# Binder mutations against a TfoX N-terminal domain-containing protein

The target was a TfoX N-terminal domain-containing protein.

Target sequence: MTDTPQLTDGPEPAEVPDPAGRYQEIAAELAPHGATPAQMFGMPCLKDANGKAFLGLHRGELVCRLGRDTPAFAEALHLPDAHLFDPAGGRPMKDWVCLPAGSAGHWDNFAEAAFRSPR

Starting binder sequence: SLSPKQQEKQDVINKAIEKIAEKRIKDEVKKGKILEDNAEFGFNQIKRKYKRQVSVMTMEQIVEVLKQAFKKYDIDGSDKDFLKKLERVLLSN

Co-folded model of the target and the binder:
Amino acid sequence: MTDTPQLTDGPEPAEVPDPAGRYQEIAAELAPHGATPAQMFGMPCLKDANGKAFLGLHRGELVCRLGRDTPAFAEALHLPDAHLFDPAGGRPMKDWVCLPAGSAGHWDNFAEAAFRSPR
Amino acid sequence: SLSPKQQEKQDVINKAIEKIAEKRIKDEVKKGKILEDNAEFGFNQIKRKYKRQVSVMTMEQIVEVLKQAFKKYDIDGSDKDFLKKLERVLLSN
């Protein structure tokens, strides 16, 4: 008995981004360097060795403290649908960029930039 | 609906939530539970959480929970006029 899969003209199922999985990989890569997982009011985040939050995962998007006057901040804002972090729908947090899951291939670079950012 | 009256109600609710979140974060920084460097992050997360919680309540329920929160966080007596305004605006026809 042969079980022959059907060739179709339909699109293959796209490999769906796994934002939480990608975030956890980044957290694991930064942990030996002093990044510590934490929770801040129900939001997963990473804190540096001084306890300062620099990265988070918000509704499947990466939130990065890049500092508004850095090259990485400007580069991040050019990514598709990137925006300042504004979880309460009011006054955006000027130093924090939110990167949607469609840019997950860039998340490790900006997480590293946020980790190395002054302050 | 998009009445000016509904916008006034939402504005006073948002201001009340802002006062509560600000006081909570200030207290937690003072107690050493949150670093000052993380205060802006925490403040915005608390505001989001409270806005979502009240969005499913009636105006009467909102007045009740906001008054309880002002009491819980010992928000200054200088805001007594604000609580009177809140109750008047939210419960008016």

All structures and effects described here were predicted by a structural model and, though plausible, have not been checked by experiment.

## 1. D37G and E40Q

The first design changed D to G at position 37 and E to Q at position 40, both in the binder's second helix, and predicted affinity fell sharply. Binder D37 had formed a salt bridge with target K52, while binder E40 had rested against target M93. The mutant could not be placed reliably on the target. Glycine removes a side chain and tends to loosen a helix, and glutamine removes a charge, so either mutation could have been responsible. The starting sequence remained the working design.

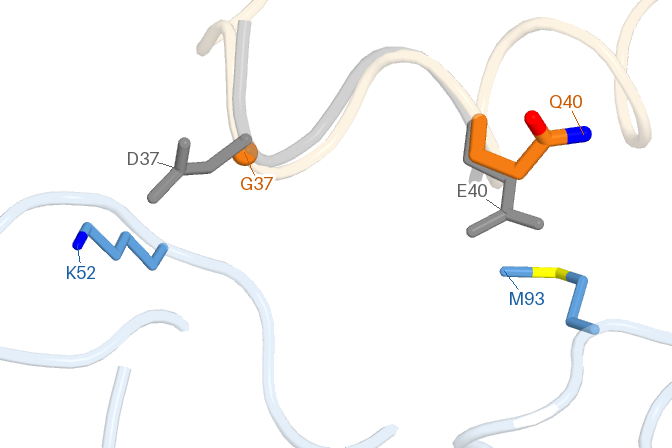
D37G and E40Q are overlaid on the earlier pose beside target K52 and M93, with old side chains gray, new ones orange and target residues blue. Dashes in these pictures mark polar contacts in a single prediction; only those that persist from model to model count as bonds in the text.

## 2. L35T, K47W and K51F

Mutating L to T at position 35, K to W at position 47 and K to F at position 51 made predicted binding much weaker. Binder L35, in the loop before the second helix, had lain against target G51. Within that helix, K47 had touched target A88, and K51 had donated a hydrogen bond to the A88 backbone. Phenylalanine's side chain cannot make that bond, but without a dependable model of the new complex, the loss could not be traced to one mutation.

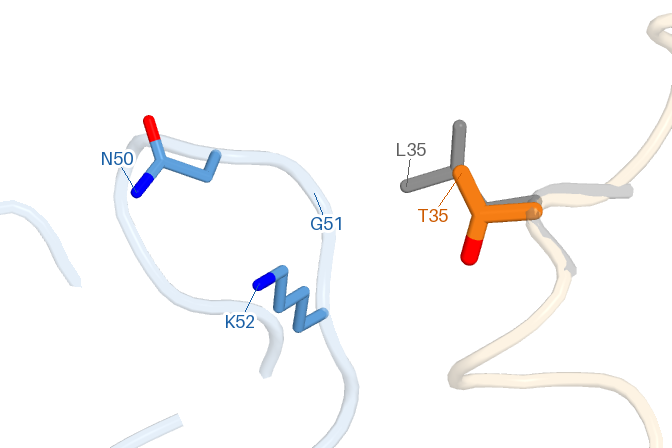
L35T is superimposed on the earlier pose near target N50, G51 and K52.

## 3. I46K and K49Q

The combination of I to K at position 46 and K to Q at position 49 was computed to be strongly unfavorable. Binder I46 had been one of several side chains around target F41, a loop residue that binder K49 only grazed. No clear binding arrangement emerged for the mutant. Replacing a hydrophobic neighbor of the aromatic ring with a charged one was a plausible cause, although I46K was not tested alone.

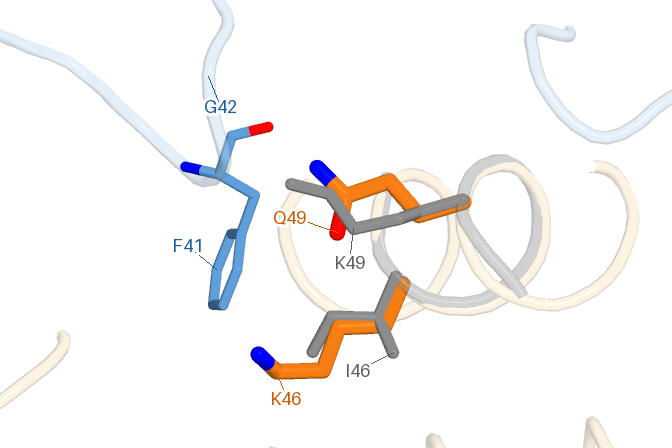
I46K and K49Q are laid over the earlier pose beside target F41 and G42.

## 4. E40R

With the single mutation of E to R at position 40, predicted affinity was far lower. The binder's glutamate had contacted target M93, and the arginine design had no well-defined position on the target. Because the target loop carrying M93 also carries R91, reversing the charge may have introduced repulsion. The original contacts, however, included no salt bridge for E40.

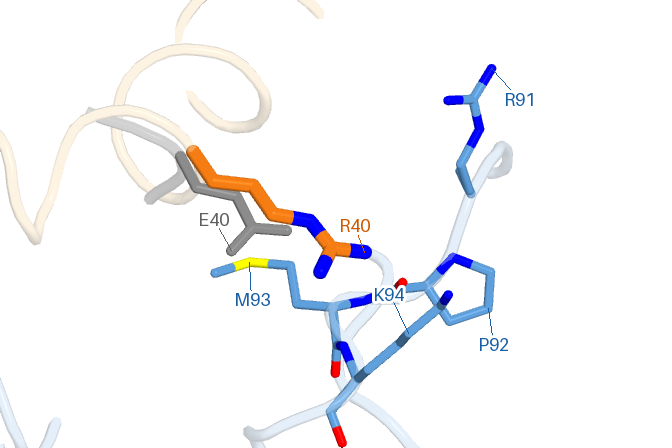
E40R is overlaid on the earlier pose with target R91, P92, M93 and K94.

## 5. L35Q and K49W

This design carried L to Q at position 35 and K to W at position 49, and its predicted binding was much weaker. Glutamine put a polar group where the binder's leucine had met target G51, and tryptophan added bulk where lysine had brushed target F41. Lost nonpolar contact and crowding were both possible explanations, but the modelled complex was too uncertain to distinguish them.

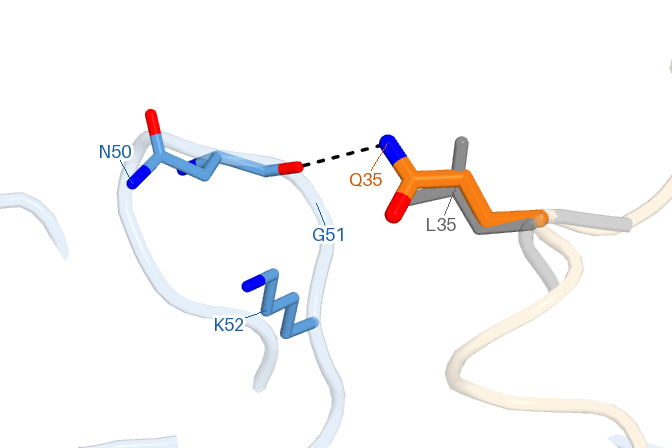
L35Q is shown near target N50, G51 and K52.

## 6. N38Q

Changing N to Q at position 38 caused predicted affinity to fall steeply. Binder N38 had sat against target M40 and formed hydrogen bonds to the backbone of target G51 and A53. The mutant yielded no trustworthy complex. Glutamine offers the same amide on a side chain one carbon longer, which suggested that reach mattered here. Backbone partners have little freedom to follow a displaced amide.

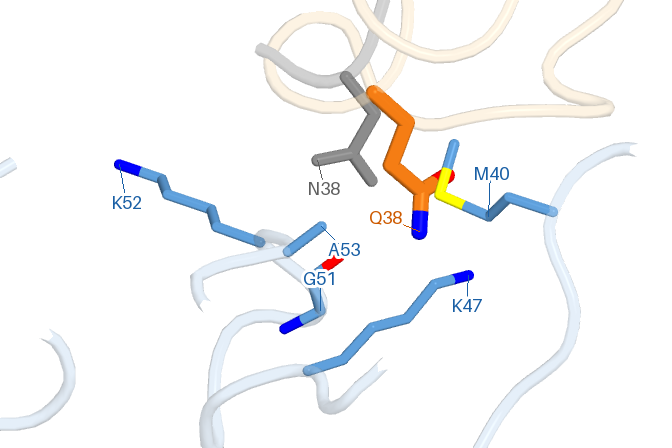
N38Q is superimposed on the earlier pose among target M40, K47, G51, K52 and A53.

## 7. E40V

A mutation of E to V at position 40 was computed to be highly unfavorable. A hydrophobic side chain might seem a suitable neighbor for target M93, yet the design could not be positioned with confidence. Valine is short, branched near the backbone and less suited to a helix. Taken with the arginine result, this suggested that glutamate's charge and shape might both contribute, though its M93 contact alone did not explain such sensitivity.

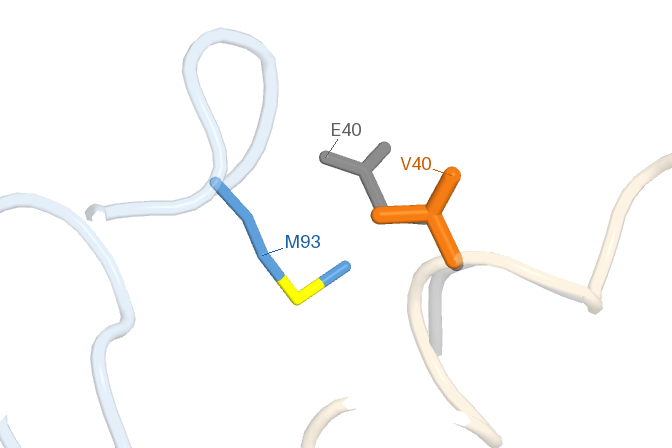
E40V is laid over the earlier pose next to target M93.

## 8. F41S

After the mutation of F to S at binder position 41, predicted binding was far weaker. The phenyl ring had occupied a hydrophobic patch formed by target M40, M43, F85, M93 and W96. Small, polar serine could hardly cover that surface, which probably explained why no reliable complex was obtained. The starting sequence was still the working design.

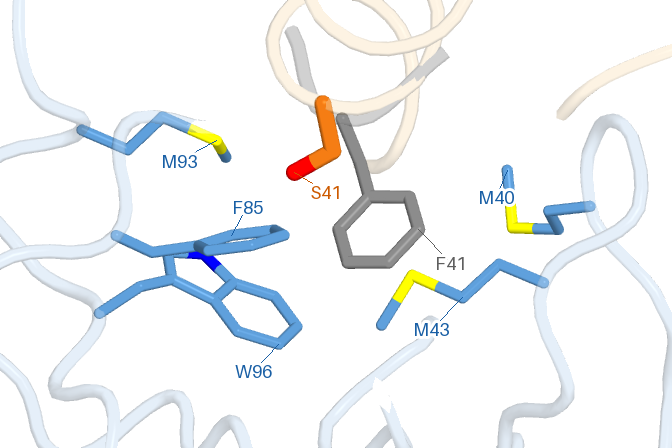
Binder F41S is overlaid on the earlier pose among target M40, M43, F85, M93 and W96.

## 9. R48Y

With the mutation of R to Y at position 48, predicted affinity rose. Binder R48 had contacted target H58, P87 and A88 and formed a hydrogen bond to the P87 backbone, but it had also held a positive charge near target R59. Tyrosine lay against H58, P87 and R59 itself.

A neutral ring probably suited this site because it could rest beside arginine without repelling it. The gain came despite the loss of the hydrogen bond and the A88 contact, and despite binder R52 now approaching target R59. This became the working design.

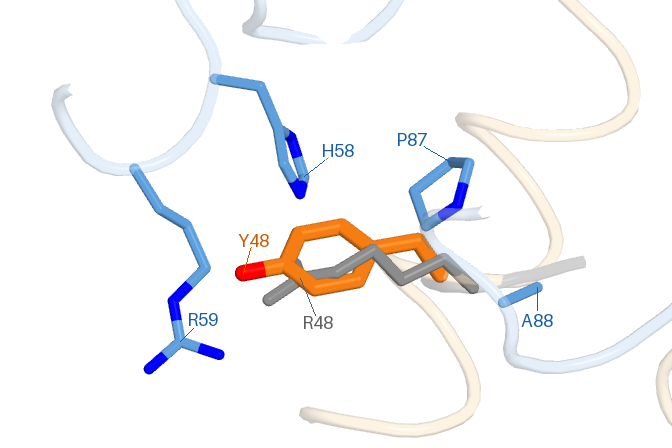
R48Y is shown with target H58, R59, P87 and A88.

## 10. G42A and Q45I

Changing G to A at position 42 and Q to I at position 45 made predicted binding much stronger. The binder's glycine had scarcely reached target M40 and F41, whereas alanine settled against M40. Binder Q45 had contacted target F41 and M43, and isoleucine kept these partners while adding M40 and F85. Elsewhere, binder Y48 gained contact with target A88, binder K49 formed a hydrogen bond to the target F41 backbone, and binder N38 lost contact with target M40.

Both mutations presented more nonpolar surface to the hydrophobic patch, and alanine may also have steadied the helix. Their contributions could not be separated, and both were carried forward.

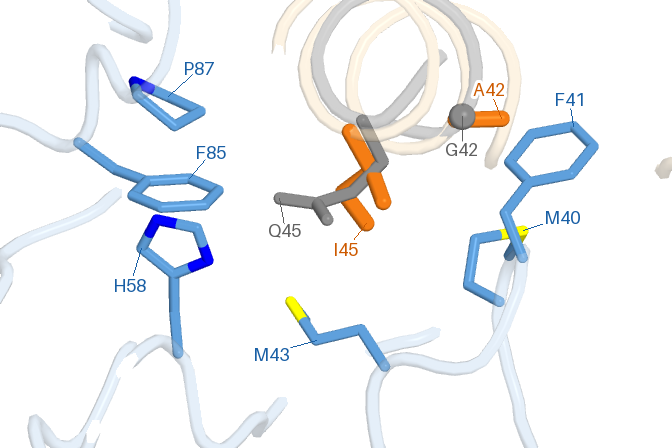
G42A and Q45I are shown with target M40, F41, M43, H58, F85 and P87.

## 11. R24L and E28F

Two mutations in the first helix, R to L at position 24 and E to F at position 28, left predicted affinity about the same. Leucine touched target F41 as arginine had, and phenylalanine made fuller contact with that ring than glutamate had. Meanwhile, binder Y48 lost its contact with target A88. Additional hydrophobic surface around target F41 seemed to offer little net benefit, and neither mutation was kept.

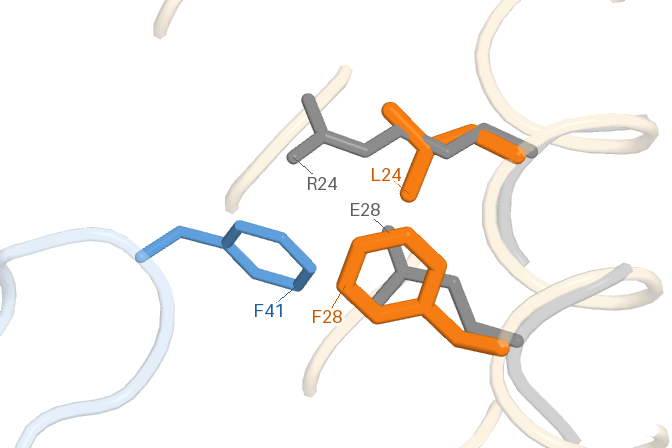
R24L and E28F are shown beside target F41.

## 12. F41L, I46L and K47V

This design combined F to L at position 41, I to L at position 46 and K to V at position 47, and its predicted affinity was higher. Binder L41 retained the phenylalanine's contacts with target M43, F85, M93 and W96, and exchanged A53 for M40. Binder L46 stayed against target F41, and V47 against target A88.

Neighboring contacts also shifted. Binder F43 reached target R91, binder I45 gained target P87 while losing M40 and F41, and binder Y48 lost target A88. The benefit may have come from a better overall fit of the helix, with no single mutation identifiable as the cause. All three entered the working design.

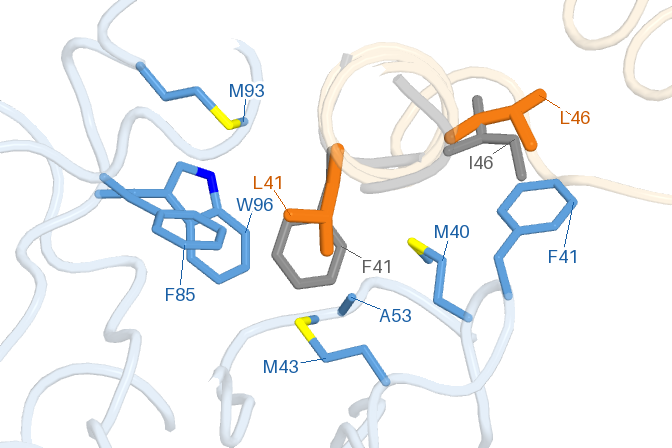
Binder F41L and I46L are shown with target M40, F41, M43, A53, F85, M93 and W96.

## 13. N38W and E40D

Mutating N to W at position 38 and E to D at position 40 sent predicted affinity far lower. In the working design, binder N38 touched target M40 and bonded to the backbone of G51 and A53, while binder E40 met target M93. The mutant's placement was unresolved. Tryptophan was unlikely to reproduce the small amide's hydrogen bonds, and aspartate kept the charge but shortened the reach. Either could have been costly, since both positions had already been sensitive to single mutations.

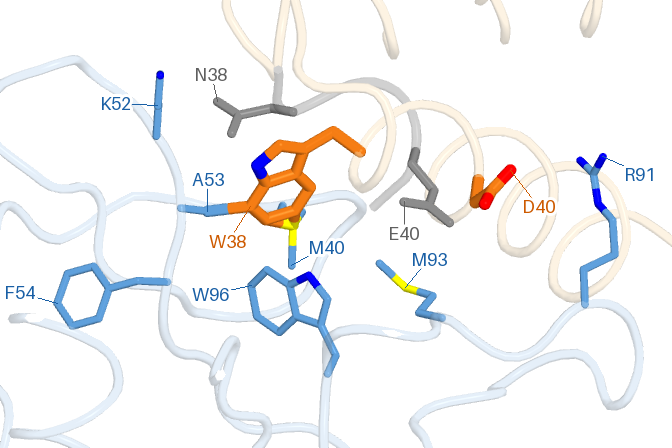
N38W and E40D are shown with target M40, K52, A53, F54, R91, M93 and W96.

## 14. I45M

The mutation of I to M at position 45 made no appreciable difference to predicted binding. Methionine preserved the contacts with target M43, F85 and P87 and extended to target M40 and F41. The cost of ordering a more flexible side chain may have offset the wider contact. Isoleucine was retained.

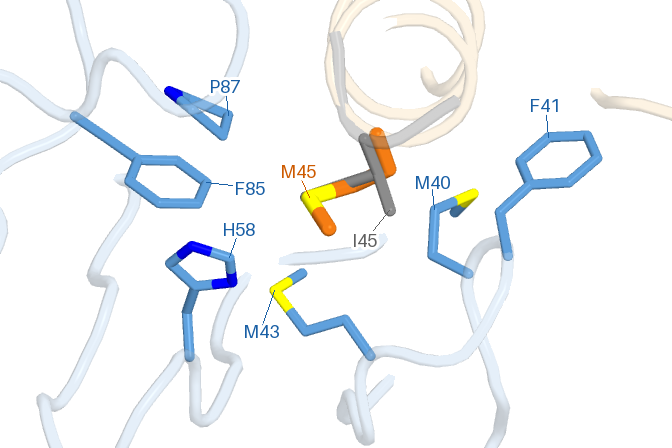
I45M is shown among target M40, F41, M43, H58, F85 and P87.

## 15. D37W

A change of D to W at position 37 was computed to be roughly neutral. In the working design, binder D37 lay against target K52 and formed its salt bridge with target R65. Tryptophan gave up that bridge but contacted target K52, R65 and R119. Aromatic rings can associate favorably with lysine and arginine, so one kind of interaction may have replaced another. The working design kept aspartate.

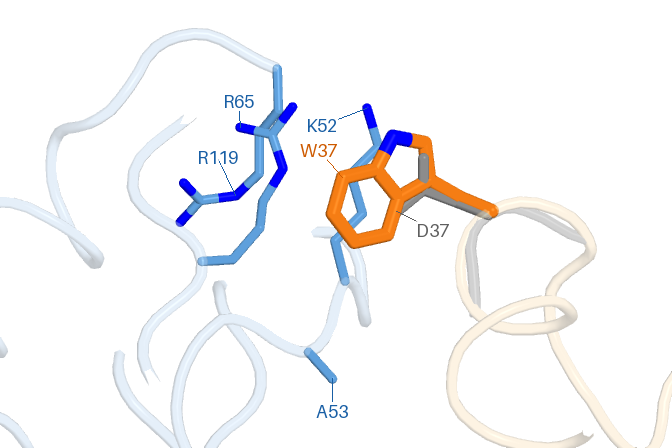
D37W is shown with target K52, A53, R65 and R119.

## 16. E28D, A42D and N44Y

With E to D at position 28, A to D at position 42 and N to Y at position 44, predicted affinity fell. Binder D28 lost the glutamate's marginal contact with target F41. Binder D42 placed a carboxylate against target M40 and F41, where alanine had offered M40 a methyl group. Binder Y44 kept the contact with target M93, left P87, and reached A88 and R91, forming a hydrogen bond to the latter.

In addition, binder L41 lost target M43, and binder F43 lost target R91. A charge against a nonpolar surface was a likely penalty, though D42 was not tested separately. The design was set aside.

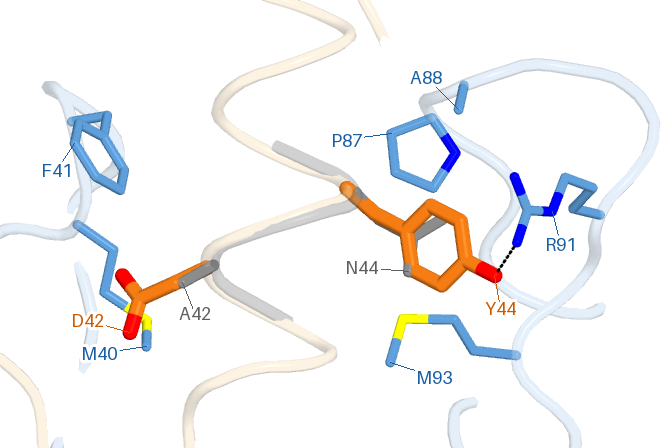
A42D and N44Y are shown with target M40, F41, P87, A88, R91 and M93.

## 17. V47T

Changing V to T at position 47 left predicted affinity essentially unchanged. Both side chains touched target A88. Their similar shapes probably preserved the contact, which tolerated a hydroxyl in place of a methyl group. Valine stayed in the working design.

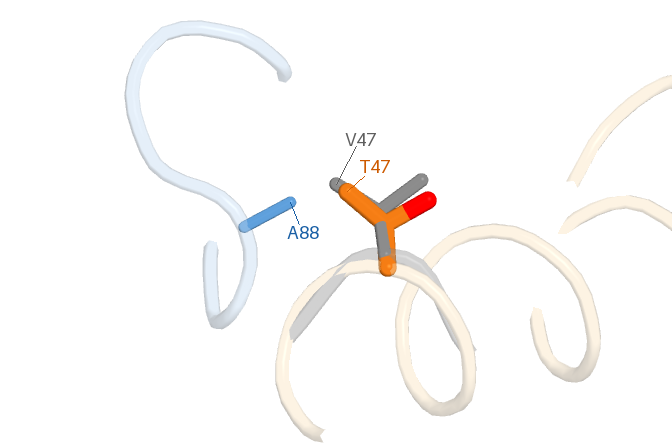
V47T is shown beside target A88.

## The final design

Design 12 was the best overall, with far stronger predicted binding than the starting sequence and a confidently modelled interface. It carried F41L, G42A, Q45I, I46L, K47V and R48Y, all in the second helix.

Final binder sequence: SLSPKQQEKQDVINKAIEKIAEKRIKDEVKKGKILEDNAELAFNILVYKYKRQVSVMTMEQIVEVLKQAFKKYDIDGSDKDFLKKLERVLLSN

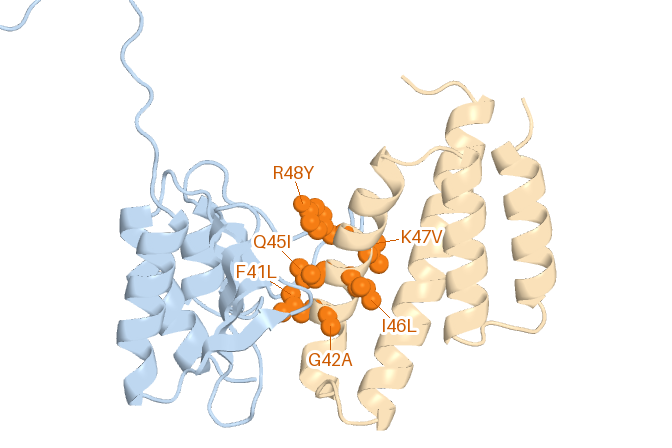
The whole final complex is shown with the target pale blue, the binder pale orange and the side chains that differ from the start as orange spheres.

## What the predictions favored

The predictions favored a helix presenting nonpolar side chains to target M40, M43, F85, M93 and W96. Binder position 41 suited leucine or phenylalanine, position 42 alanine, and position 45 isoleucine or methionine. Leucine or isoleucine at position 46 met target F41, while neutral, aromatic tyrosine at position 48 suited the surface of target H58, R59 and P87. Several of these preferences rested on combined mutations.

Beside this hydrophobic center, the predictions favored keeping binder N38, with its hydrogen bonds to the target backbone, and binder E40, whose role was less clear. Position 37 accepted aspartate or tryptophan, and position 47 valine or threonine.

The clearest things to avoid were serine at binder position 41, a longer side chain at 38, arginine or valine at 40, and arginine at 48 beside target R59. Charged residues at 42 and 46 and polar ones at 35 were also suspect, although they appeared only alongside other mutations. Extra contacts at positions 28 and 45 did not in themselves raise predicted affinity.